Designing a minibinder for a UPF0149 family protein

The surface we are covering belongs to a UPF0149 family protein from a Xanthomonadales bacterium. It is mostly helical, a strip of leucine, methionine and phenylalanine side chains bordered by acidic residues. A 64-residue minibinder lays its third helix along the strip, with its second helix alongside. Plausible as they may seem, all the structures and binding effects here are computed, and none is measured.

The target: MQHPYHGLQGILTHWKADIDAAELHGQVVGLLSGGKPASADGPAVAAALGLTEQLGEATSSEVARIVGALAAASEAALADEQLGFQPLLPDDEQALDERVGALLQWSRGFLAGLGLSGFKVEGQAQGVDEFLADLSTIAASSIDALDGDEESEVAYMELLEFLRMGTLLVHLSSRREAA

The starting binder: MTREELRAEYERQLAATTDPRERRRIFLRYPAALVGRPEAEKLEIISDNFRAAREQVLALLARR

A model of the two together, with the target as the first chain:
Amino acid sequence: MQHPYHGLQGILTHWKADIDAAELHGQVVGLLSGGKPASADGPAVAAALGLTEQLGEATSSEVARIVGALAAASEAALADEQLGFQPLLPDDEQALDERVGALLQWSRGFLAGLGLSGFKVEGQAQGVDEFLADLSTIAASSIDALDGDEESEVAYMELLEFLRMGTLLVHLSSRREAA
Amino acid sequence: MTREELRAEYERQLAATTDPRERRRIFLRYPAALVGRPEAEKLEIISDNFRAAREQVLALLARR
């Protein structure tokens, strides 16, 4: 069974894209979470993220299709009644340093996508400002102190839950503000 | 089951294991009881879970 992270990463590698799967998913989710989604329209999302310019017109319809599908799946996950949203990261069988690196890339992507959305912290739910401040610190750091032992595996899982819940907090806060 | 009862059960399940993979299964399984709940209750649960996770992350980073 092919894990979704590896499937998307393979496509990006084939395209010779400058962005990895974690960063791309983070950007898409950041854009969606920051307010009204730019569009479920794949071309608009790909253009907003600069992929259309990077990859050229010859690949533009396939890029739009893949990015559109990613955006639609992400929007559905963010709206999931069971709070099932998860950042797109390497599966749990991969080395801890690979998973941590991807988590940092996802975090950087999320902050960038949120910035592109025009999101403003003022008026948001309690905790949004704390999440974004902490995430910015984490994303700017070289957190390679996680060295693969059991305590580091626990730390990674808590960091993932922090990221998951913080993202949902931003998304629901933004939707409430727009109402 | 009330939000307080769900939280207590969630914390009980997490306290019963140190296995990171089992803890992740609990993180993902816990919200399943939210089906059909009002949006405001979902936001409160997300805020509670975020704050708990944030406290754990800050504690783990402080040990470095």

Every swap is in the binder, and every residue numbered above 64 is the target's. We compare each variant with the incumbent, the best design so far, beginning with the starting binder.

1. We begin with p.Lys42Phe in helix 3, where the lysine just grazes the target's Glu81. Predicted affinity falls sharply. The variant cannot be placed reliably on the target, and so light a contact hardly explains why.

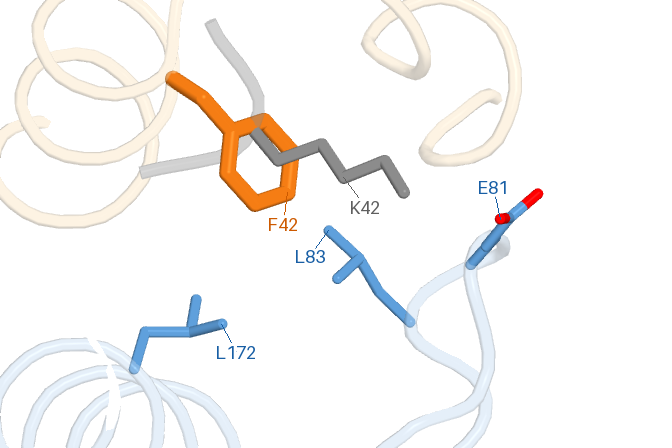
The p.Lys42Phe swap near target Glu81, Leu83 and Leu172, with the old side chain gray, the new one orange and target residues blue. Throughout, dashed lines are the polar contacts of just the one model drawn; some don't hold up in repeat predictions, and the text doesn't count them.

2. Next comes p.Pro31Gln/p.Arg54Lys. Pro31, in a loop, rests on target Leu83, while Arg54, in helix 3, lies against Glu130 and Phe162 and forms salt bridges with Glu130 and Asp134. The pair is predicted to be very damaging, and the binder's position becomes uncertain. Lysine keeps the charge but may not span both acids; the loop may also miss its rigid proline.

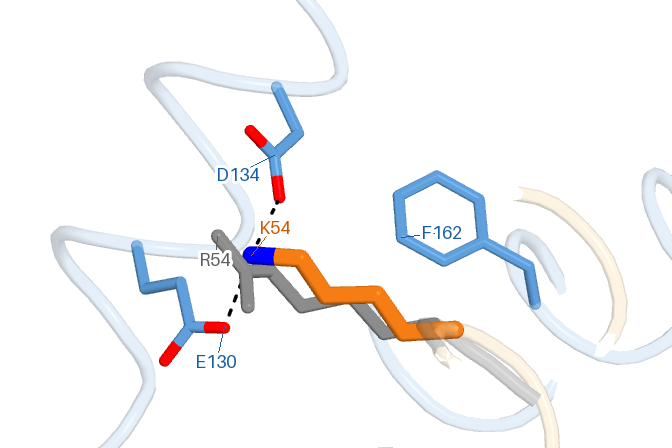
The p.Arg54Lys swap with target Glu130, Asp134 and Phe162.

3. With p.Glu39Pro we replace a helix 3 glutamate that pairs with target Arg175. Predicted affinity drops steeply, and no dependable complex emerges. Besides removing the charge, proline lacks a backbone amide hydrogen and may disturb the helix.

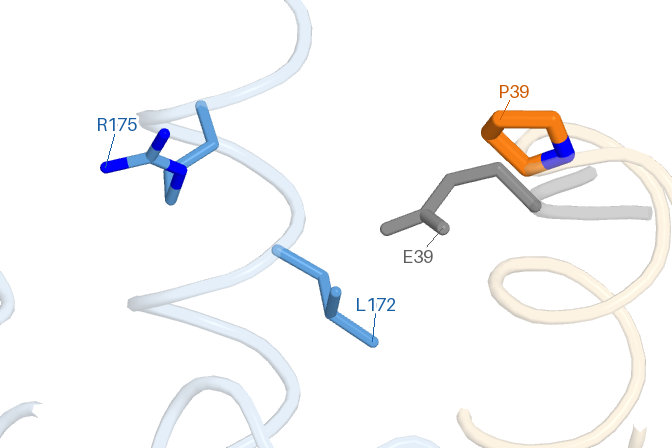
The p.Glu39Pro swap with target Leu172 and Arg175.

4. Now consider p.Phe50Trp/p.Leu60Trp, both in helix 3. Phe50 sits among target Gly127, Phe131, Phe162, Met165, Gly166 and Leu169, and Leu60 meets Ala155 and Glu158. Predicted affinity rises greatly, making this the incumbent. Trp50 lies against Gly127, Glu130, Phe131 and Phe162, and Trp60 reaches Ile143 while keeping Ala155, although binder Val57 loses Phe162. The larger rings probably cover more nonpolar surface, but we cannot divide the credit between them.

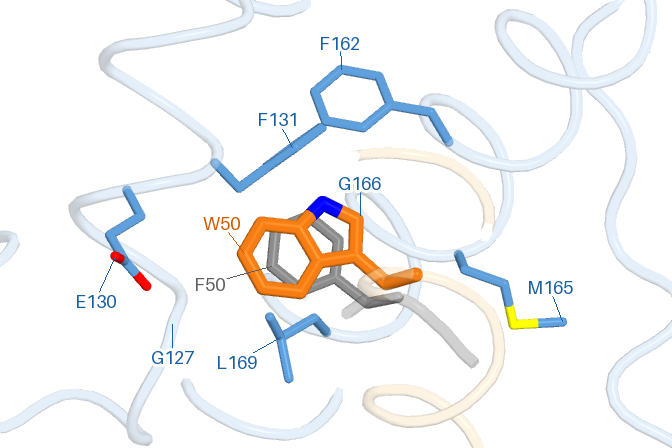
The p.Phe50Trp swap among target residues including Gly127, Glu130, Phe131 and Phe162.

5. In p.Asp48Glu/p.Gln56Glu, again in helix 3, Asp48 has no lasting target contact and Gln56 leans on target Glu158. This is predicted to be advantageous, and both swaps join the incumbent. The two positions keep their contacts unchanged, but in helix 2 Arg21 gains a salt bridge to target Glu93, Arg24 meets Leu160 and Leu28 meets Arg164. The benefit may be indirect, since glutamate suits a helix better than aspartate does.

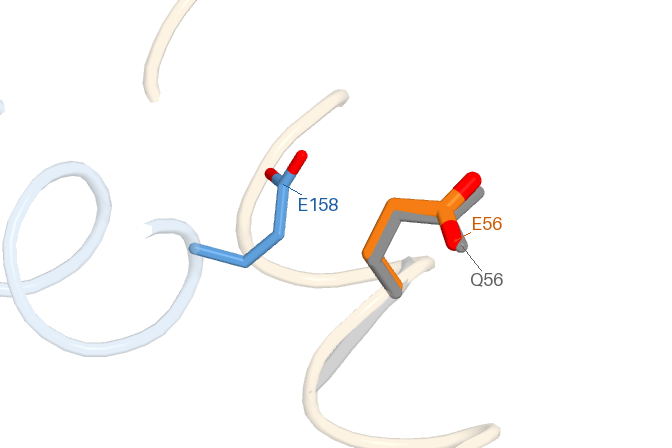
The p.Gln56Glu swap beside target Glu158.

6. Take p.Glu39Asp/p.Val57Ala. In the incumbent, Glu39 only brushes target Leu172, while Val57, in helix 3, contacts Glu158 and Leu159. The result is a large fall in predicted affinity. Asp39 still brushes Leu172, but Ala57 retains only Leu159; elsewhere binder Leu61 gains Ile138 and Pro20 loses Met157. Alanine may leave a gap, or aspartate may weaken the helix.

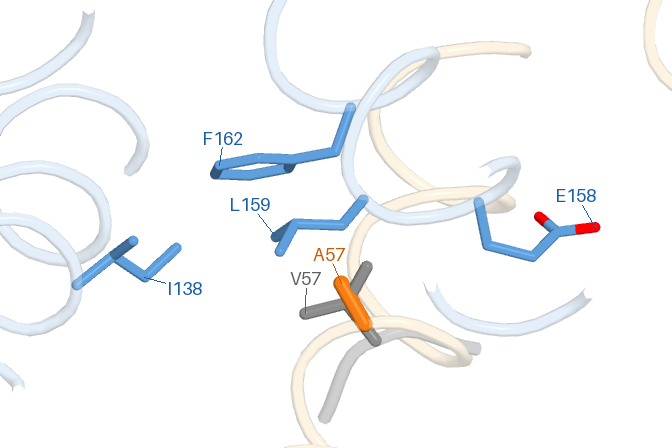
The p.Val57Ala swap with target Ile138, Glu158, Leu159 and Phe162.

7. The swap p.Leu43Lys changes a helix 3 leucine lying against target Leu172 and Arg176. It is predicted to be severely damaging, with no convincing binding arrangement. A charged tip probably suits this leucine contact poorly, especially near an arginine.

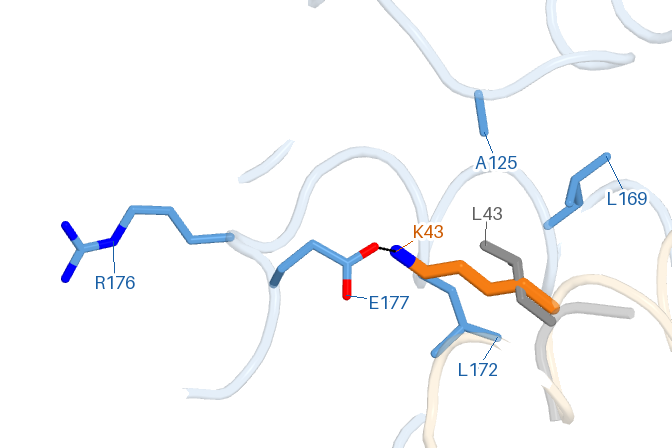
The p.Leu43Lys swap near target Ala125, Leu169, Leu172 and Arg176.

8. We turn to p.Leu28Val/p.Arg64Asp. Leu28, in helix 2, touches target Gln86 and Arg164, and the terminal Arg64 hydrogen-bonds to the backbone of Ala145. Predicted affinity falls a long way. Neither new residue holds a contact, and helix 2 changes partners, with Phe27 gaining target Leu83 and Met165 and Arg21 losing Glu93. Valine may be too short, and an aspartate side chain cannot donate that hydrogen bond.

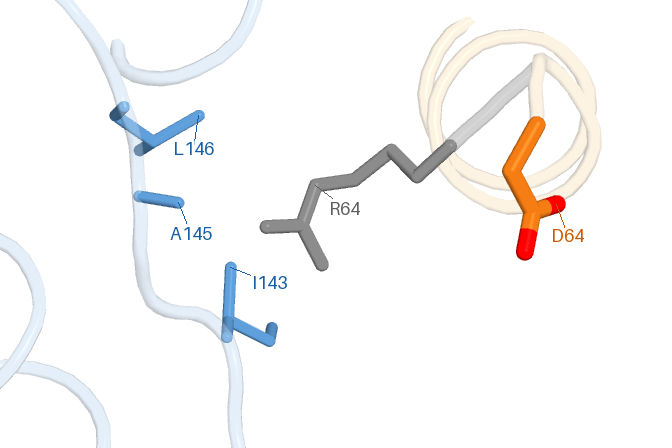
The p.Arg64Asp swap with target Ile143, Ala145 and Leu146.

9. What about p.Ala53Tyr? This helix 3 alanine nestles against target Glu161 and Phe162. Tyrosine is predicted to be highly damaging, and the modelled binder finds no assured seat. There is probably no room for a ring where the helices come so close.

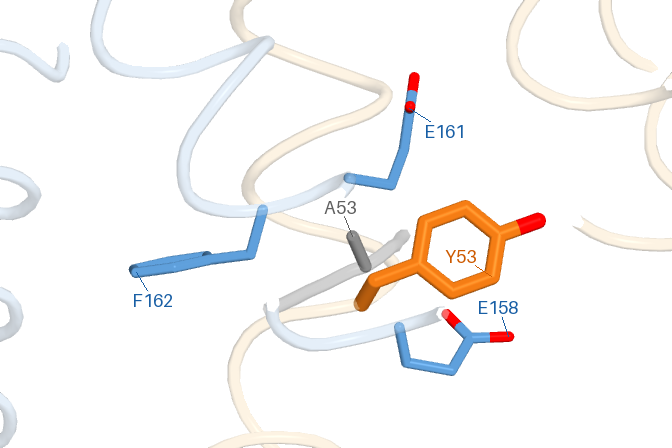
The p.Ala53Tyr swap with target Glu158, Glu161 and Phe162.

10. Here is p.Arg23Leu/p.Lys42Leu. Arg23, in helix 2, forms a salt bridge with target Glu158, and Lys42 skims Glu81 and Leu172. Predicted affinity falls heavily. Leu23 makes no persistent contact and Leu42 only skims Leu172, while binder Arg24 takes over Glu158. The lost arginine may matter, but so may the lysine, whose replacement by phenylalanine also fared badly.

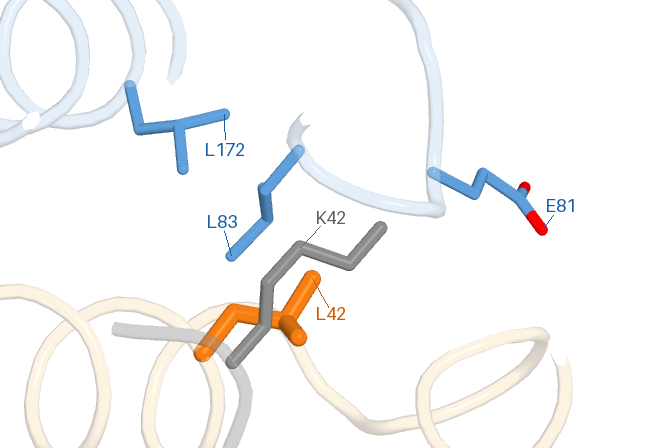
The p.Lys42Leu swap near target Glu81, Leu83 and Leu172.

11. The swap p.Leu34Asp alters a loop leucine with no regular target contact. Predicted affinity rises, and the variant becomes the incumbent. Asp34 stays clear of the target too, yet binder Arg21 moves from Glu93 to Glu158, Arg24 gains Leu83 and a salt bridge with Glu161, and Pro20 leaves Glu153 and Met157. Perhaps the altered loop repositions helix 2, though the contacts do not show how.

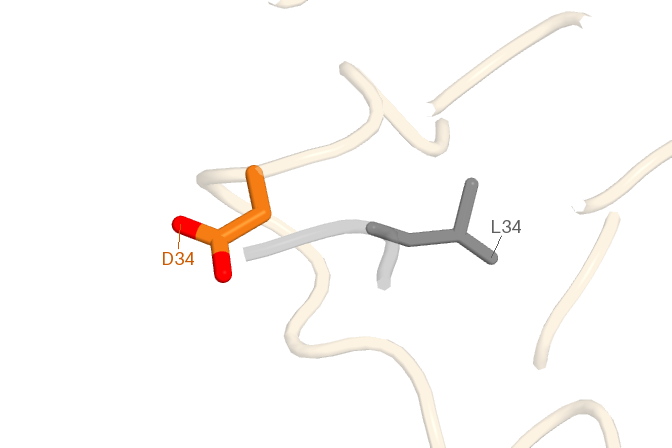
The p.Leu34Asp swap, with no target residue near enough to draw.

12. In p.Phe27Ser/p.Arg54Tyr, Phe27 of helix 2 rests on target Leu83, and Arg54 still bridges Glu130 and Asp134 beside Phe162. The combination is predicted to be strongly damaging, leaving the complex ill-defined. Serine offers little nonpolar surface and tyrosine cannot form salt bridges, so either could be responsible.

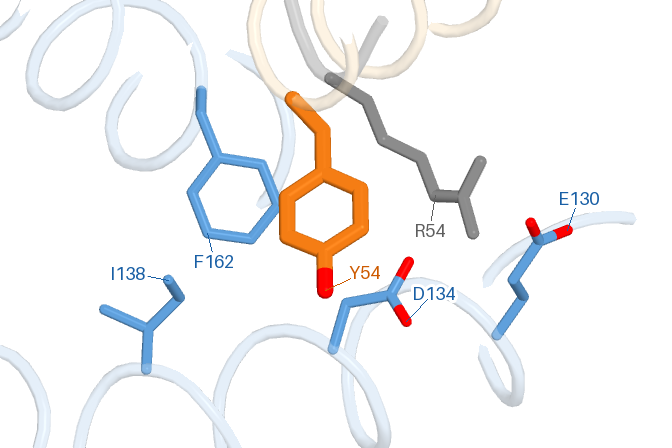
The p.Arg54Tyr swap with target Glu130, Asp134, Ile138 and Phe162.

13. The variant p.Phe27Leu/p.Arg54Thr changes the same two residues, the partners of target Leu83 and of the Glu130 and Asp134 pair. Predicted affinity plunges, and the placement is unreliable. Leucine stays nonpolar but loses the ring, while threonine is probably too short to engage both acids.

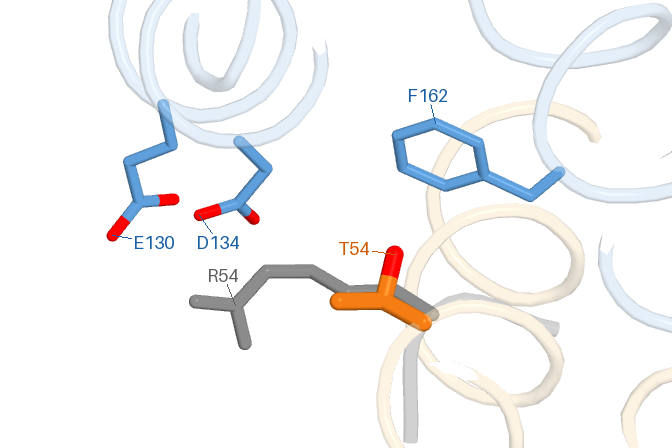
The p.Arg54Thr swap with target Glu130, Asp134 and Phe162.

14. With p.Ala53Lys/p.Arg54Met we change neighbours that both touch target Phe162, with Ala53 also meeting Glu161 and Arg54 holding its two acids. This is predicted to be very damaging, and no trustworthy arrangement results. Lysine may crowd position 53, as tyrosine seemed to, and methionine has length without charge.

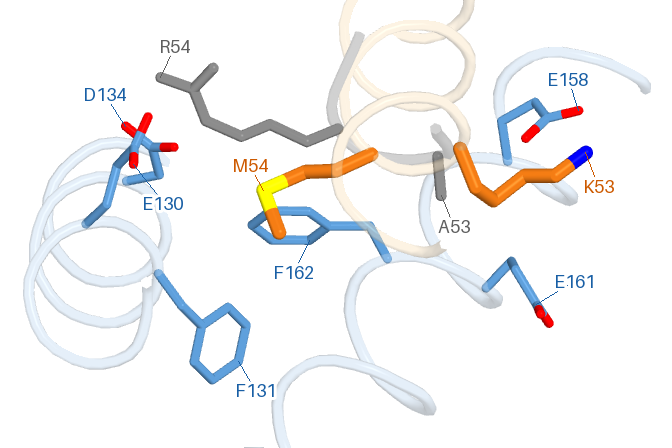
The p.Ala53Lys/p.Arg54Met swaps with target Glu130, Asp134, Glu161 and Phe162.

15. Now p.Ala32Gly, at a loop alanine in glancing contact with target Glu81. Predicted affinity falls substantially. Gly32 grazes Gln82 and Arg164, and binder Ile46 gains Leu172, but Arg24 and Leu28 both lose Leu83, and Arg24 also loses Met165. A more flexible loop may hold helix 2 less firmly.

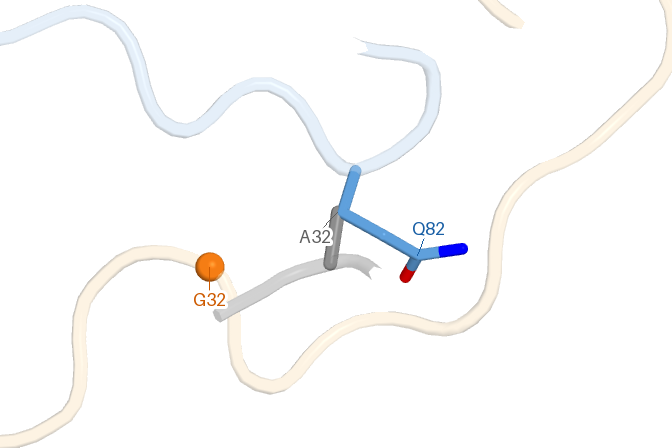
The p.Ala32Gly swap beside target Gln82.

16. In p.Leu43Gln/p.Trp60Leu, Leu43 contacts target Ala125 and Leu172, and Trp60 covers Ile143, Leu146 and Ala155. Predicted affinity drops sharply, and the docking becomes doubtful. Nonpolar contact is probably lost at both ends of helix 3, so this does not isolate the tryptophan's contribution.

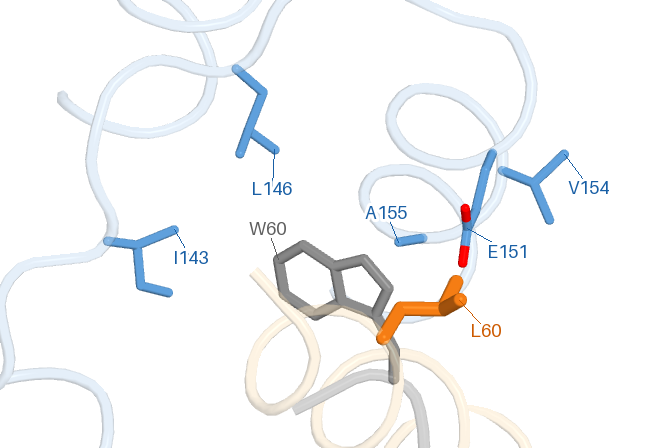
The p.Trp60Leu swap near target Ile143, Leu146 and Ala155.

17. Consider p.Phe27Ile/p.Ile46Gln. Both old residues touch target Leu83, and Ile46, in helix 3, also meets Met165, Leu168 and Leu169. The pair is predicted to be severely damaging, with no credible placement. Burying a polar amide in that greasy cluster is probably costly, though losing the ring at 27 may contribute.

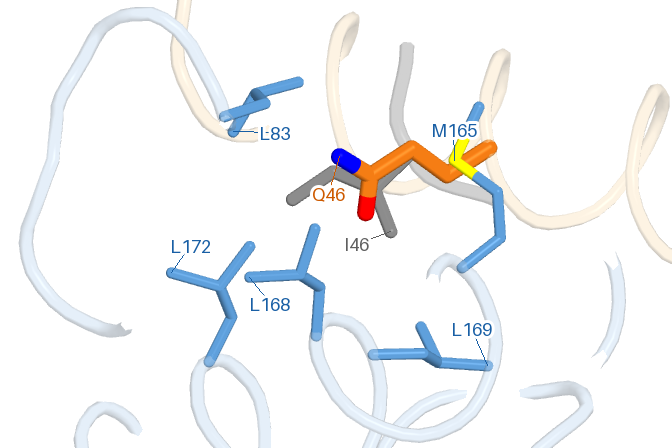
The p.Ile46Gln swap among target Leu83, Met165, Leu168, Leu169 and Leu172.

The best design overall is variant 11, carrying p.Leu34Asp/p.Asp48Glu/p.Phe50Trp/p.Gln56Glu/p.Leu60Trp. Its interface is modelled with confidence, and its predicted affinity is far above the starting binder's.

Its sequence: MTREELRAEYERQLAATTDPRERRRIFLRYPAADVGRPEAEKLEIISENWRAAREEVLAWLARR

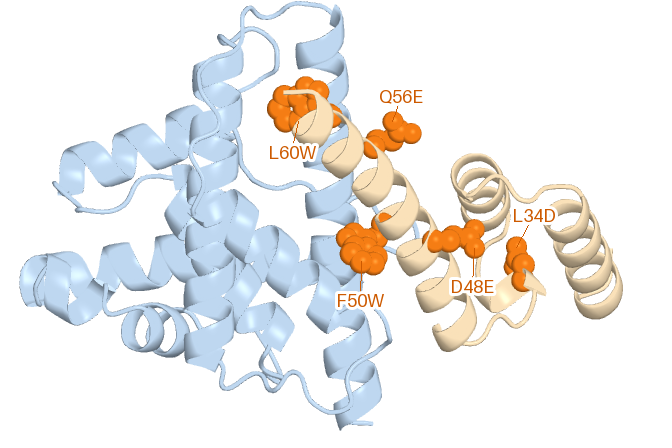
The final complex, with the target pale blue, the binder pale orange and side chains changed from the start as orange spheres.

So what does this target want? The predictions favor a nonpolar face on binder helix 3: Leu43 against target Leu172, Ile46 among Leu83, Met165, Leu168 and Leu169, Trp50 between Phe131, Phe162 and Met165, Val57 on Leu159, and Trp60 over Ile143, Leu146 and Ala155. Position 53 is best kept small, and Phe27 and Leu28 cover Leu83.

Along the acidic border, they favor arginines, with binder Arg54 pairing with target Glu130 and Asp134, Arg21 with Glu158, Arg24 with Glu161 and Arg63 with Glu151. They also favor Asp34 and, as a pair, Glu48 and Glu56, although 34 and 48 lie off the interface.

The predictions argue against proline at 39, glycine at 32, nonpolar replacements at 42, polar residues at 43 or 46, and bulk at 53. Replacing Phe27 or Arg54 also looks risky, with the caution that those two, like Ile46, were only ever changed alongside another swap.